Student: The target is a bacterial mannose-6-phosphate isomerase type II C-terminal domain-containing protein.

Its sequence is: MKFSSKHENIPEDEWVWGRETLVWGYEADHAYTLKILAPKVGREGCLSLQYHHQKSETWFVLSGQIWALMIQSGQIITRVMSKGDFQNLPTGTVHRMMAITEDAKVLESSTPDRHAADKSVPKDVVRLHCVHGRDCEEYEAPEGRLLVEKAILVTEEAIRQVELGHIPIEDGLDLLEGGSKINF

The starting minibinder is: MSEREREQEEQLERGIKDIRKAMRKIDKAKKKGGKDDEDELSLEELEIAFIGMYLHLKADFNQLGEKSSSKKIKRDAEEAEEMMEEFRRRRR

Computed backbone of the complex, before any changes:
């Protein structure tokens, strides 16, 4: 894929978890930003546990498999997503992904990041945990902190399974909202 | 109608324009026989962008449409579905 401009805040070669390619959102009047994420398998490719103050996202699996964690209505939900699966992530949803297979590619659609375009606007992302040791923030609500700690433990077990060549166990799917599958 | 709902409706309207733009770029790319230009997205990339925008737009409509009786939102939702039908037809 060819694109004339680079993401100024995050050079492609410096992503510890994998590769990111911008496919839409490069003009000022674009309503959405679309990126193809190609995470590494296992711990190396485990993206941050995070949420956004304003941005909403949708994940659509183009190839391979990923493990997804989200917190919806106070519940941790984990899902294995394959080609054609999608997941809506409304604003404020705590979320994380990790590639299960080497060929995993995920289309991430999001509303614009106003901070990336204008640094005087407050930062939109809140990083809660990073397997690579990057700076993180504490969840403000005390009851949410225990849920975040549990999400980290759930993530560690999923990493262990993937690195052993297994597909992690899914949990909480009966409570899942905003997920489905589209054949394309 | 609340200010938040109005902002969501405006975002949806911009999303419809994005999808129309992607459809036009797909048409152009097909007329060129799929040749890539260094300054433009490939046909594959444009089709991926269309799918991503449609999926996000559909999620936004589901969220707002259940709470909205706006005729405009209903028309926009129908337009998005018509464009997806056209997209599928063009791909076979």
């Amino acid at each position: 894929m060819k694109f004339s401009s680079k993401h100024e805040n995050i050079p492609e070669d410096e992503w510890v978890w994998g590769r990111e390619t911008l496919v839409w959102g490069y003009e000022a009047d674009h309503a959405y930003t679309l990126k193809i994420l190609a995470p590494k398998v296992g711990r190396e490719g485990c993206l941050s546990l995070q949420y956004h103050h304003q941005k909403s996202e949708t994940w659509f699996v183009l190839s391979g498999q990923i493990w997804a964690l989200m917190i919806q209505s106070g519940q941790i939900i984990t899902r294995v997503m394959s080609k054609g699966d999608f997941q809506n992530l409304p604003t404020g949803t705590v979320h994380r992904m990790m590639a299960i297979t080497e060929d995993a590619k995920v289309l991430e659609s999001s509303t614009p990041d106003r901070h990336a375009a204008d640094k005087s606007v407050p930062k939109d992302v809140v990083r809660l945990h990073c397997v690579h040791g990057r700076d993180c923030e504490e969840y403000e609500a005390p009851e949410g902190r225990l849920l975040v700690e549990k999400a980290i433990l759930v993530t560690e077990e999923a990493i262990r399974q993937v690195e052993l060549g297994h597909i992690p166990i899914e949990d909480g799917l009966d409570l899942l909202e905003g997920g489905s599958k589209i054949n394309f | 109608m609340s200010e938040r709902e109005r902002e969501q409706e405006e975002q949806l309207e911009r999303g419809i324009k994005d999808i129309r733009k992607a459809m036009r770029k797909i048409d152009k790319a097909k007329k060129k026989g799929g040749k890539d230009d260094e300054d433009e997205l490939s046909l594959e990339e444009l089709e991926i962008a269309f799918i991503g925008m449609y999926l996000h737009l559909k999620a936004d409509f589901n969220q707002l449409g259940e709470k909205s009786s706006s005729k405009k939102i209903k028309r926009d939702a129908e337009e998005a579905e018509e464009m997806m039908e056209e997209f599928r037809r063009r791909r076979r």

All structures and binding outcomes here are computed predictions, not assay results.

Is a design with binder glutamine 11 to methionine and leucine 55 to phenylalanine worse at binding than the starting sequence?

Tutor: Yes, it is predicted to be worse. In the first helix, Met11 touches target Thr111 and Pro112 but cannot make glutamine's hydrogen bond to the Ala31 backbone. In the second helix, Phe55 loses leucine's contact with target Phe60, and the binder shifts. Either mutation could be responsible. The start remains the parent sequence.

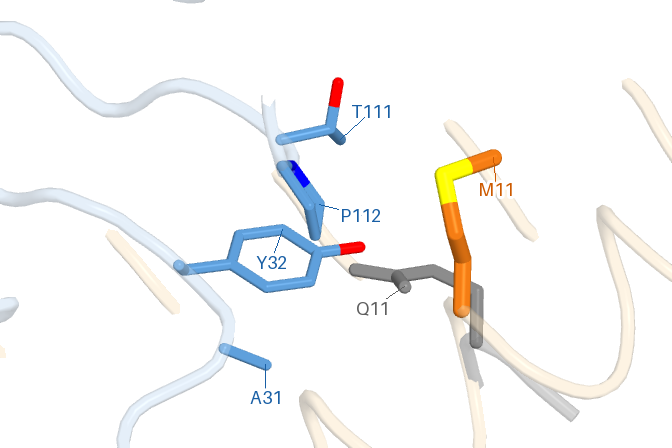
Glutamine 11 to methionine (old side chain gray, new orange), with target Ala31, Tyr32, Thr111 and Pro112 in blue. Only one of the repeated predictions is pictured each time, with dashes for its possible hydrogen bonds; a bond that most other predictions lack is treated as absent in the text.

Student: True or false: aspartate 18 to glutamate with methionine 84 to phenylalanine would favor binding.

Tutor: False; the pair is predicted to disfavor it. Asp18, in the first helix, hydrogen-bonds to target Trp24 and the backbones of Ala31 and Tyr32. The longer glutamate loses the Tyr32 bond, the binder shifts, and its Lys21 loses a salt bridge to target Asp29. Position 84, in the third helix, makes no lasting contact either way.

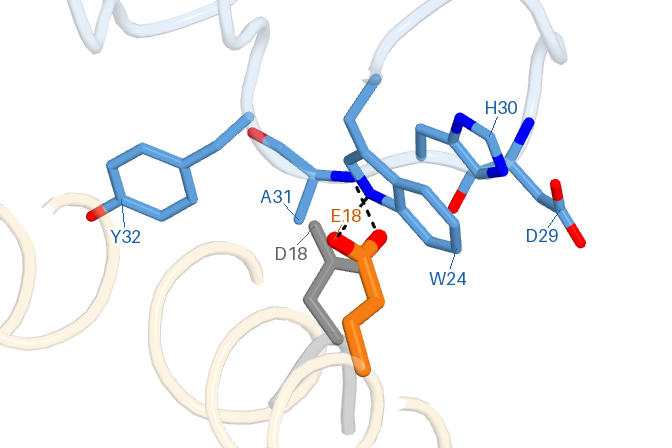
Aspartate 18 to glutamate, with target Trp24, Asp29, Ala31 and Tyr32.

Student: Is a design with arginine 14 to alanine, aspartate 36 to glutamine and aspartate 39 to asparagine predicted to bind more strongly?

Tutor: Yes, it is, and it becomes the parent sequence. The contacts hardly explain why. Position 14 grazes target Ala31 before and after, loop position 36 stays free, and Asn39 only brushes target Ser4.

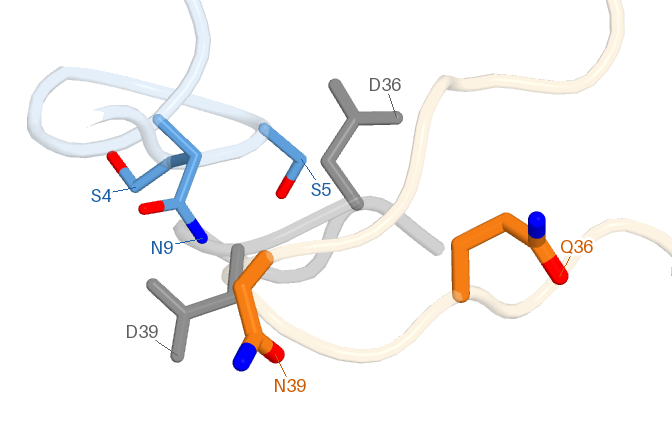
Aspartate 39 to asparagine and aspartate 36 to glutamine, with target Ser4, Ser5 and Asn9.

Student: How is the favorability of binding affected by aspartate 18 to valine, asparagine 39 to glutamine and methionine 53 to isoleucine?

Tutor: It drops sharply in the prediction. Val18 still touches target Trp24, but its nonpolar side chain cannot supply aspartate's hydrogen bonds. Ile53, in the second helix, keeps target Tyr32 and Leu34 but loses Trp24, while Gln39 only skims the surface. The lost bonds are a plausible cause, though not an isolated one.

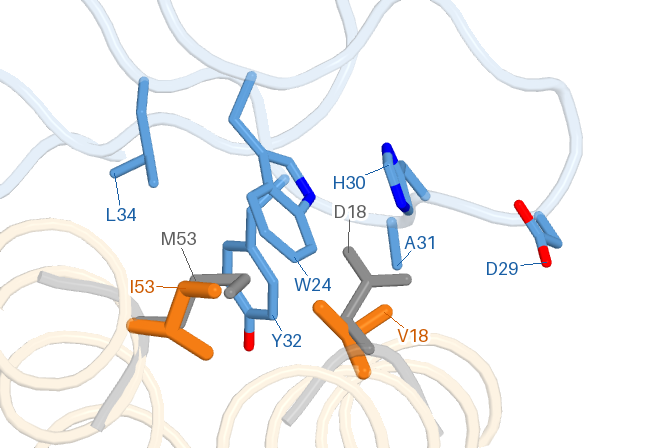
Aspartate 18 to valine and methionine 53 to isoleucine, with target Trp24, Ala31, Tyr32 and Leu34.

Student: Could you help me understand how isoleucine 48 to proline and histidine 56 to asparagine affect recognition?

Tutor: Predicted recognition suffers greatly. Binder His56 fits among target Tyr32, Glu57, Thr58 and Ser110, hydrogen-bonding to Ser56 and Ser109. The smaller asparagine bonds to Thr58 instead and fills less of the site. Pro48 trades target Leu107 for Leu62 and may also strain the second helix.

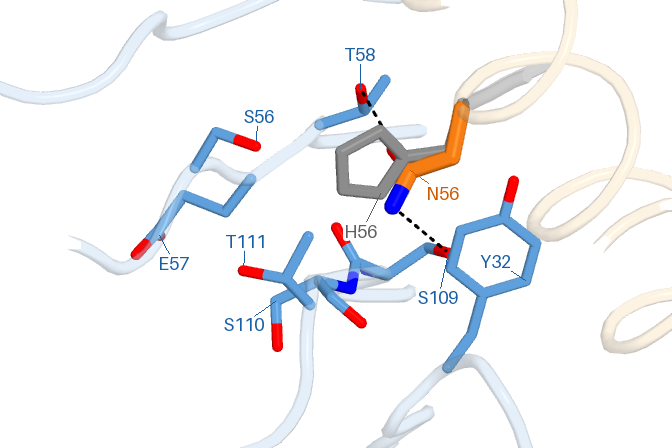
Histidine 56 to asparagine, with target Tyr32, Ser56, Thr58 and Ser109.

Student: Is a design with glutamine 11 to lysine and lysine 25 to leucine worse than the parent sequence?

Tutor: No, their predicted binding is comparable, so the parent sequence stays. Lys11 gives up glutamine's contacts with target Ala31, Thr111 and Pro112, while Leu25 rests against target Trp24 as lysine does. New hydrogen bonds from the binder's second helix may compensate.

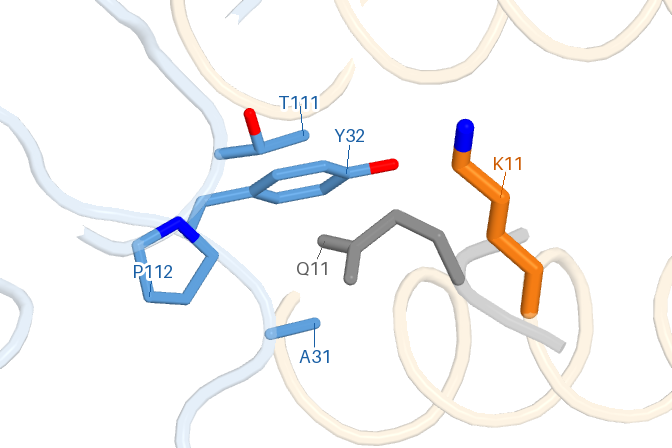
Glutamine 11 to lysine, with target Ala31, Tyr32, Thr111 and Pro112.

Student: True or false: aspartate 18 to glutamate with isoleucine 48 to leucine would favor binding.

Tutor: False; predicted binding is far weaker. Glu18 loses the bonds to the target's Ala31 and Tyr32 backbones, and Leu48 moves from target Leu107 to Met1 and Leu62. The binder shifts, with its Lys21, Ala22 and Lys25 leaving target Trp24. Keeping the charge at position 18 may not be enough if the length changes.

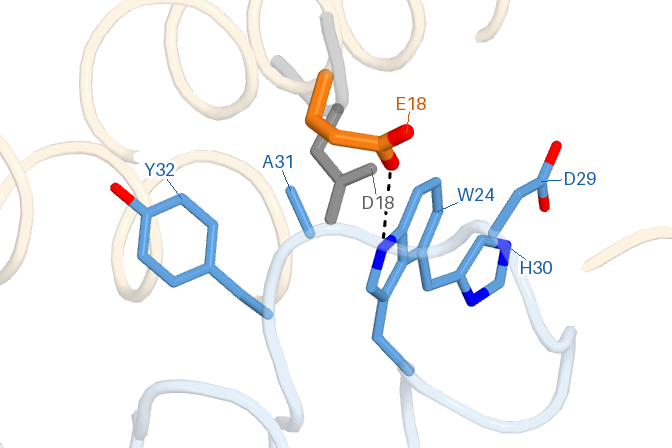
Aspartate 18 to glutamate, with target Trp24, His30, Ala31 and Tyr32.

Student: Is a design with leucine 41 to proline and alanine 59 to glycine expected to bind more strongly?

Tutor: Yes, stronger binding is predicted, and this becomes the parent sequence. In the loop, Pro41 keeps target Tyr26 but releases Ile10 and Val23, while Gly59, in the second helix, scarcely reaches target Asn88. However, binder Glu45 and Leu46 now meet target Val23 and Trp24, respectively. Proline may stiffen the loop and help seat the helix, but the two mutations cannot be separated.

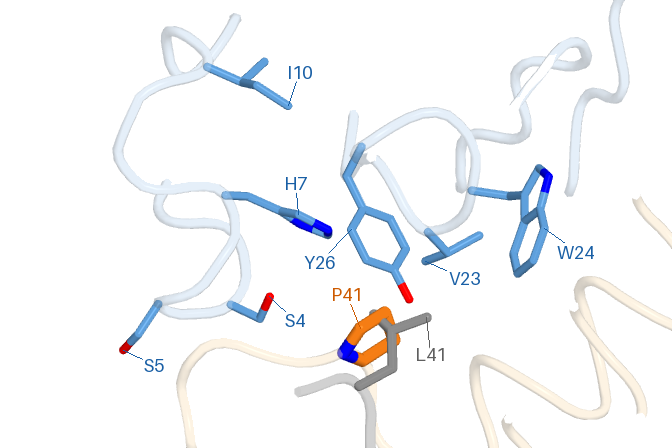
Leucine 41 to proline, with target Ile10, Val23, Trp24 and Tyr26.

Student: What happens to the favorability of binding with isoleucine 48 to asparagine and aspartate 60 to leucine?

Tutor: It is predicted to go down. The polar Asn48 keeps target Leu62 but loses Leu107. Further along the second helix, Leu60 cannot make aspartate's hydrogen bond to target Ser56 and finds no stable partner.

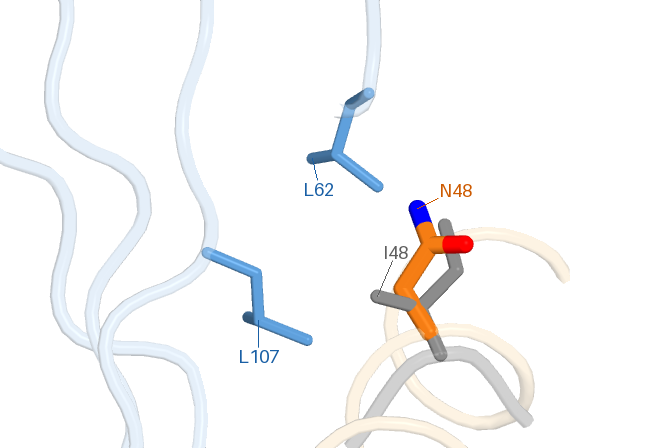
Isoleucine 48 to asparagine, with target Leu62 and Leu107.

Student: I wonder how recognition responds to glutamate 7 to alanine, isoleucine 51 to tyrosine and leucine 55 to arginine.

Tutor: It suffers badly in the prediction. Ala7 removes the first helix's salt bridge to target Arg114. Tyr51 and Arg55 both lose target Phe60, and the binder shifts. Arginine does hydrogen-bond to target Ser180, but its charge probably suits the greasy patch around Phe86 and Ile182 poorly.

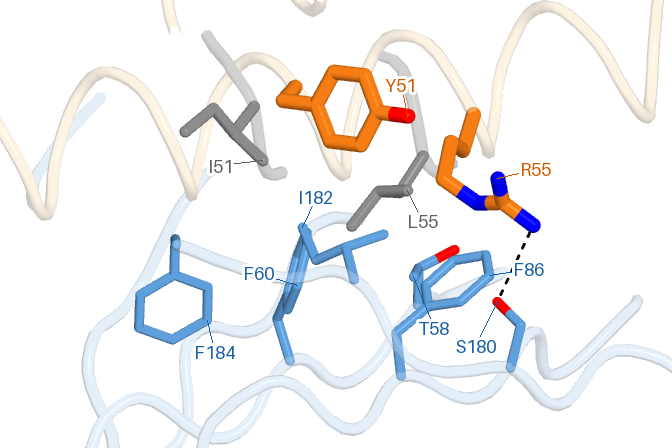
Leucine 55 to arginine and isoleucine 51 to tyrosine, with target Phe60, Phe86, Ser180 and Ile182.

Student: Is a design with aspartate 18 to glutamate and leucine 55 to methionine worse than the parent sequence?

Tutor: Yes, its modelled binding is far worse. Glu18 again misses the target's Ala31 and Tyr32 backbones. Met55 keeps target Phe86 and Ile182 but, like phenylalanine and arginine, loses Phe60. That suggests leucine's shape matters alongside its hydrophobicity.

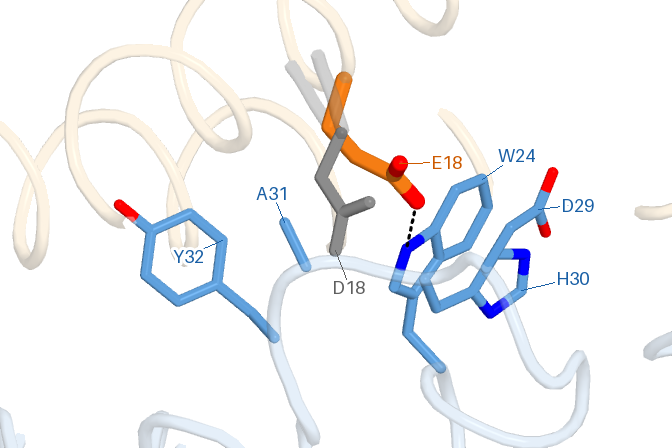
Aspartate 18 to glutamate, with target Trp24, Asp29, His30, Ala31 and Tyr32.

Student: True or false: isoleucine 48 to asparagine with methionine 53 to leucine would favor binding.

Tutor: False; predicted binding is about the same. Asn48 again loses target Leu107, while Leu53 keeps target Leu34 and swaps Trp24 for Tyr32. Asparagine's tolerance here casts suspicion on Leu60 in the earlier design. Yet binder Asp60 loses its bond to target Ser56 here too, so that bond alone seems an insufficient explanation.

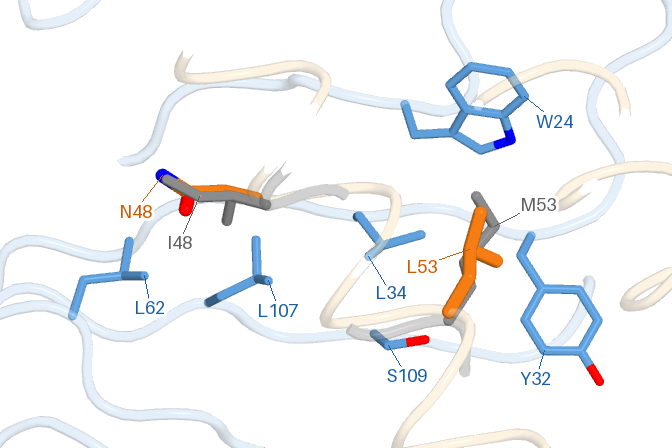
Methionine 53 to leucine and isoleucine 48 to asparagine, with target Trp24, Tyr32, Leu34, Leu62 and Leu107.

Student: Is a design with lysine 25 to arginine and leucine 57 to arginine predicted to bind more strongly?

Tutor: No, it is predicted to bind much more weakly. Binder Lys25 lies against target Trp24 and forms a salt bridge with Glu27, whereas Arg25 holds neither despite its matching charge. In the second helix, Arg57 only grazes target Tyr32, which leucine contacts directly. Either loss could contribute.

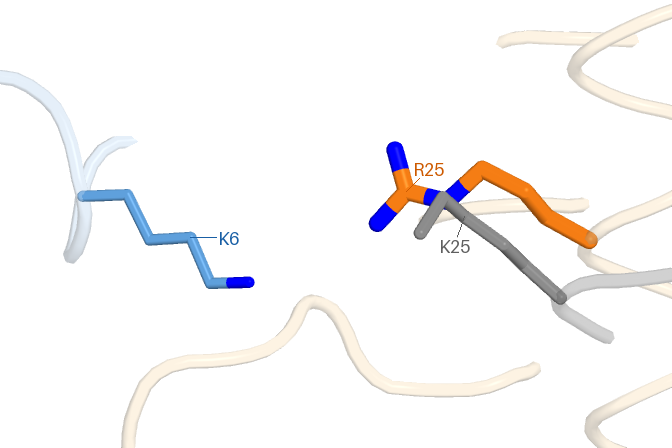
Lysine 25 to arginine, with the old binder overlaid on the new pose and target Lys6 drawn.

Student: How do isoleucine 48 to asparagine, glycine 52 to alanine and arginine 75 to glutamate affect the favorability of binding?

Tutor: It is essentially unchanged in the prediction. Asn48 loses target Leu107, but the added methyl of Ala52 meets both Leu107 and Phe60, perhaps compensating. Position 75, in the third helix, has no steady partner on the target either way.

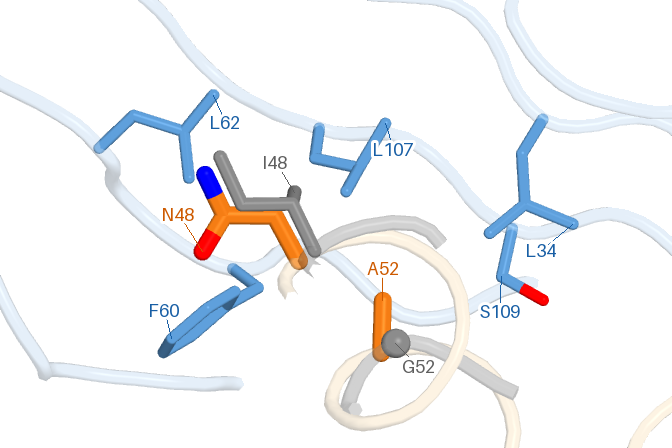
Glycine 52 to alanine and isoleucine 48 to asparagine, with target Phe60, Leu62 and Leu107.

Student: Can you explain the effect on recognition of glutamate 40 to proline, glutamate 45 to valine and leucine 57 to tyrosine?

Tutor: Predicted recognition looks much the same. Pro40, in the loop, loses only a faint contact with target Ser4, and Val45 touches target Val23 as glutamate does. Tyr57 merely brushes target Tyr32, and binder Lys25 loses its salt bridge, so neither interaction seems indispensable.

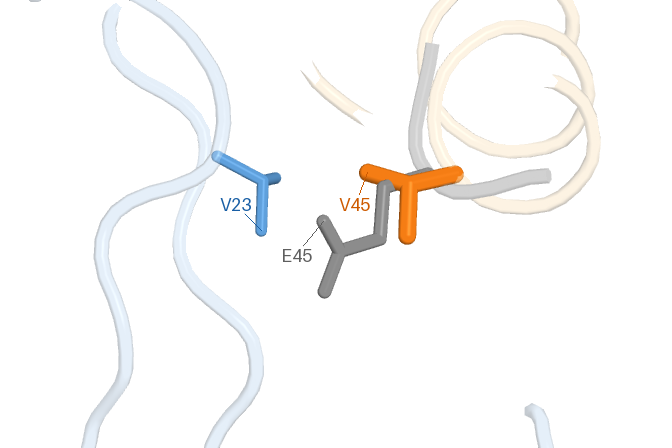
Glutamate 45 to valine, with target Val23.

Student: Which design is best overall?

Tutor: The one carrying arginine 14 to alanine, aspartate 36 to glutamine, aspartate 39 to asparagine, leucine 41 to proline and alanine 59 to glycine. It is predicted to bind far better than the start, with a confidently modelled interface.

Its sequence is: MSEREREQEEQLEAGIKDIRKAMRKIDKAKKKGGKQDENEPSLEELEIAFIGMYLHLKGDFNQLGEKSSSKKIKRDAEEAEEMMEEFRRRRR

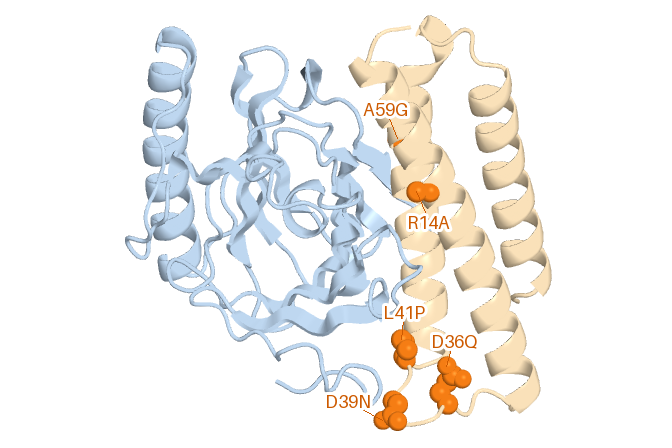
The final complex, with the target pale blue, the binder pale orange and side chains that differ from the start as orange spheres.

Student: So what does this target want from a binder?

Tutor: The predictions favor two helices that combine precise hydrogen bonds with hydrophobic packing, though each residue's role is inferred from grouped mutations. On the first helix, they favor a short acidic Asp18, bonding to target Trp24 and the Ala31 and Tyr32 backbones. Binder Glu7, Lys21 and Lys25 complement nearby target charges.

On the second helix, they favor His56 against target Ser56 and Ser109, and branched aliphatic Ile51 and Leu55 against target Phe60. Methionine or leucine at binder position 53 covers target Leu34. Positions 45 and 48 allow some variety, and the improved designs carry a less acidic loop, joined in the best by Pro41 and Gly59.

The predictions argue against lengthening Asp18 or making it nonpolar, and against replacing Leu55, since every such design fares worse. With less evidence, they also discourage shrinking His56 and placing proline at 48, tyrosine at 51, leucine at 60, or arginine at 25 and 57.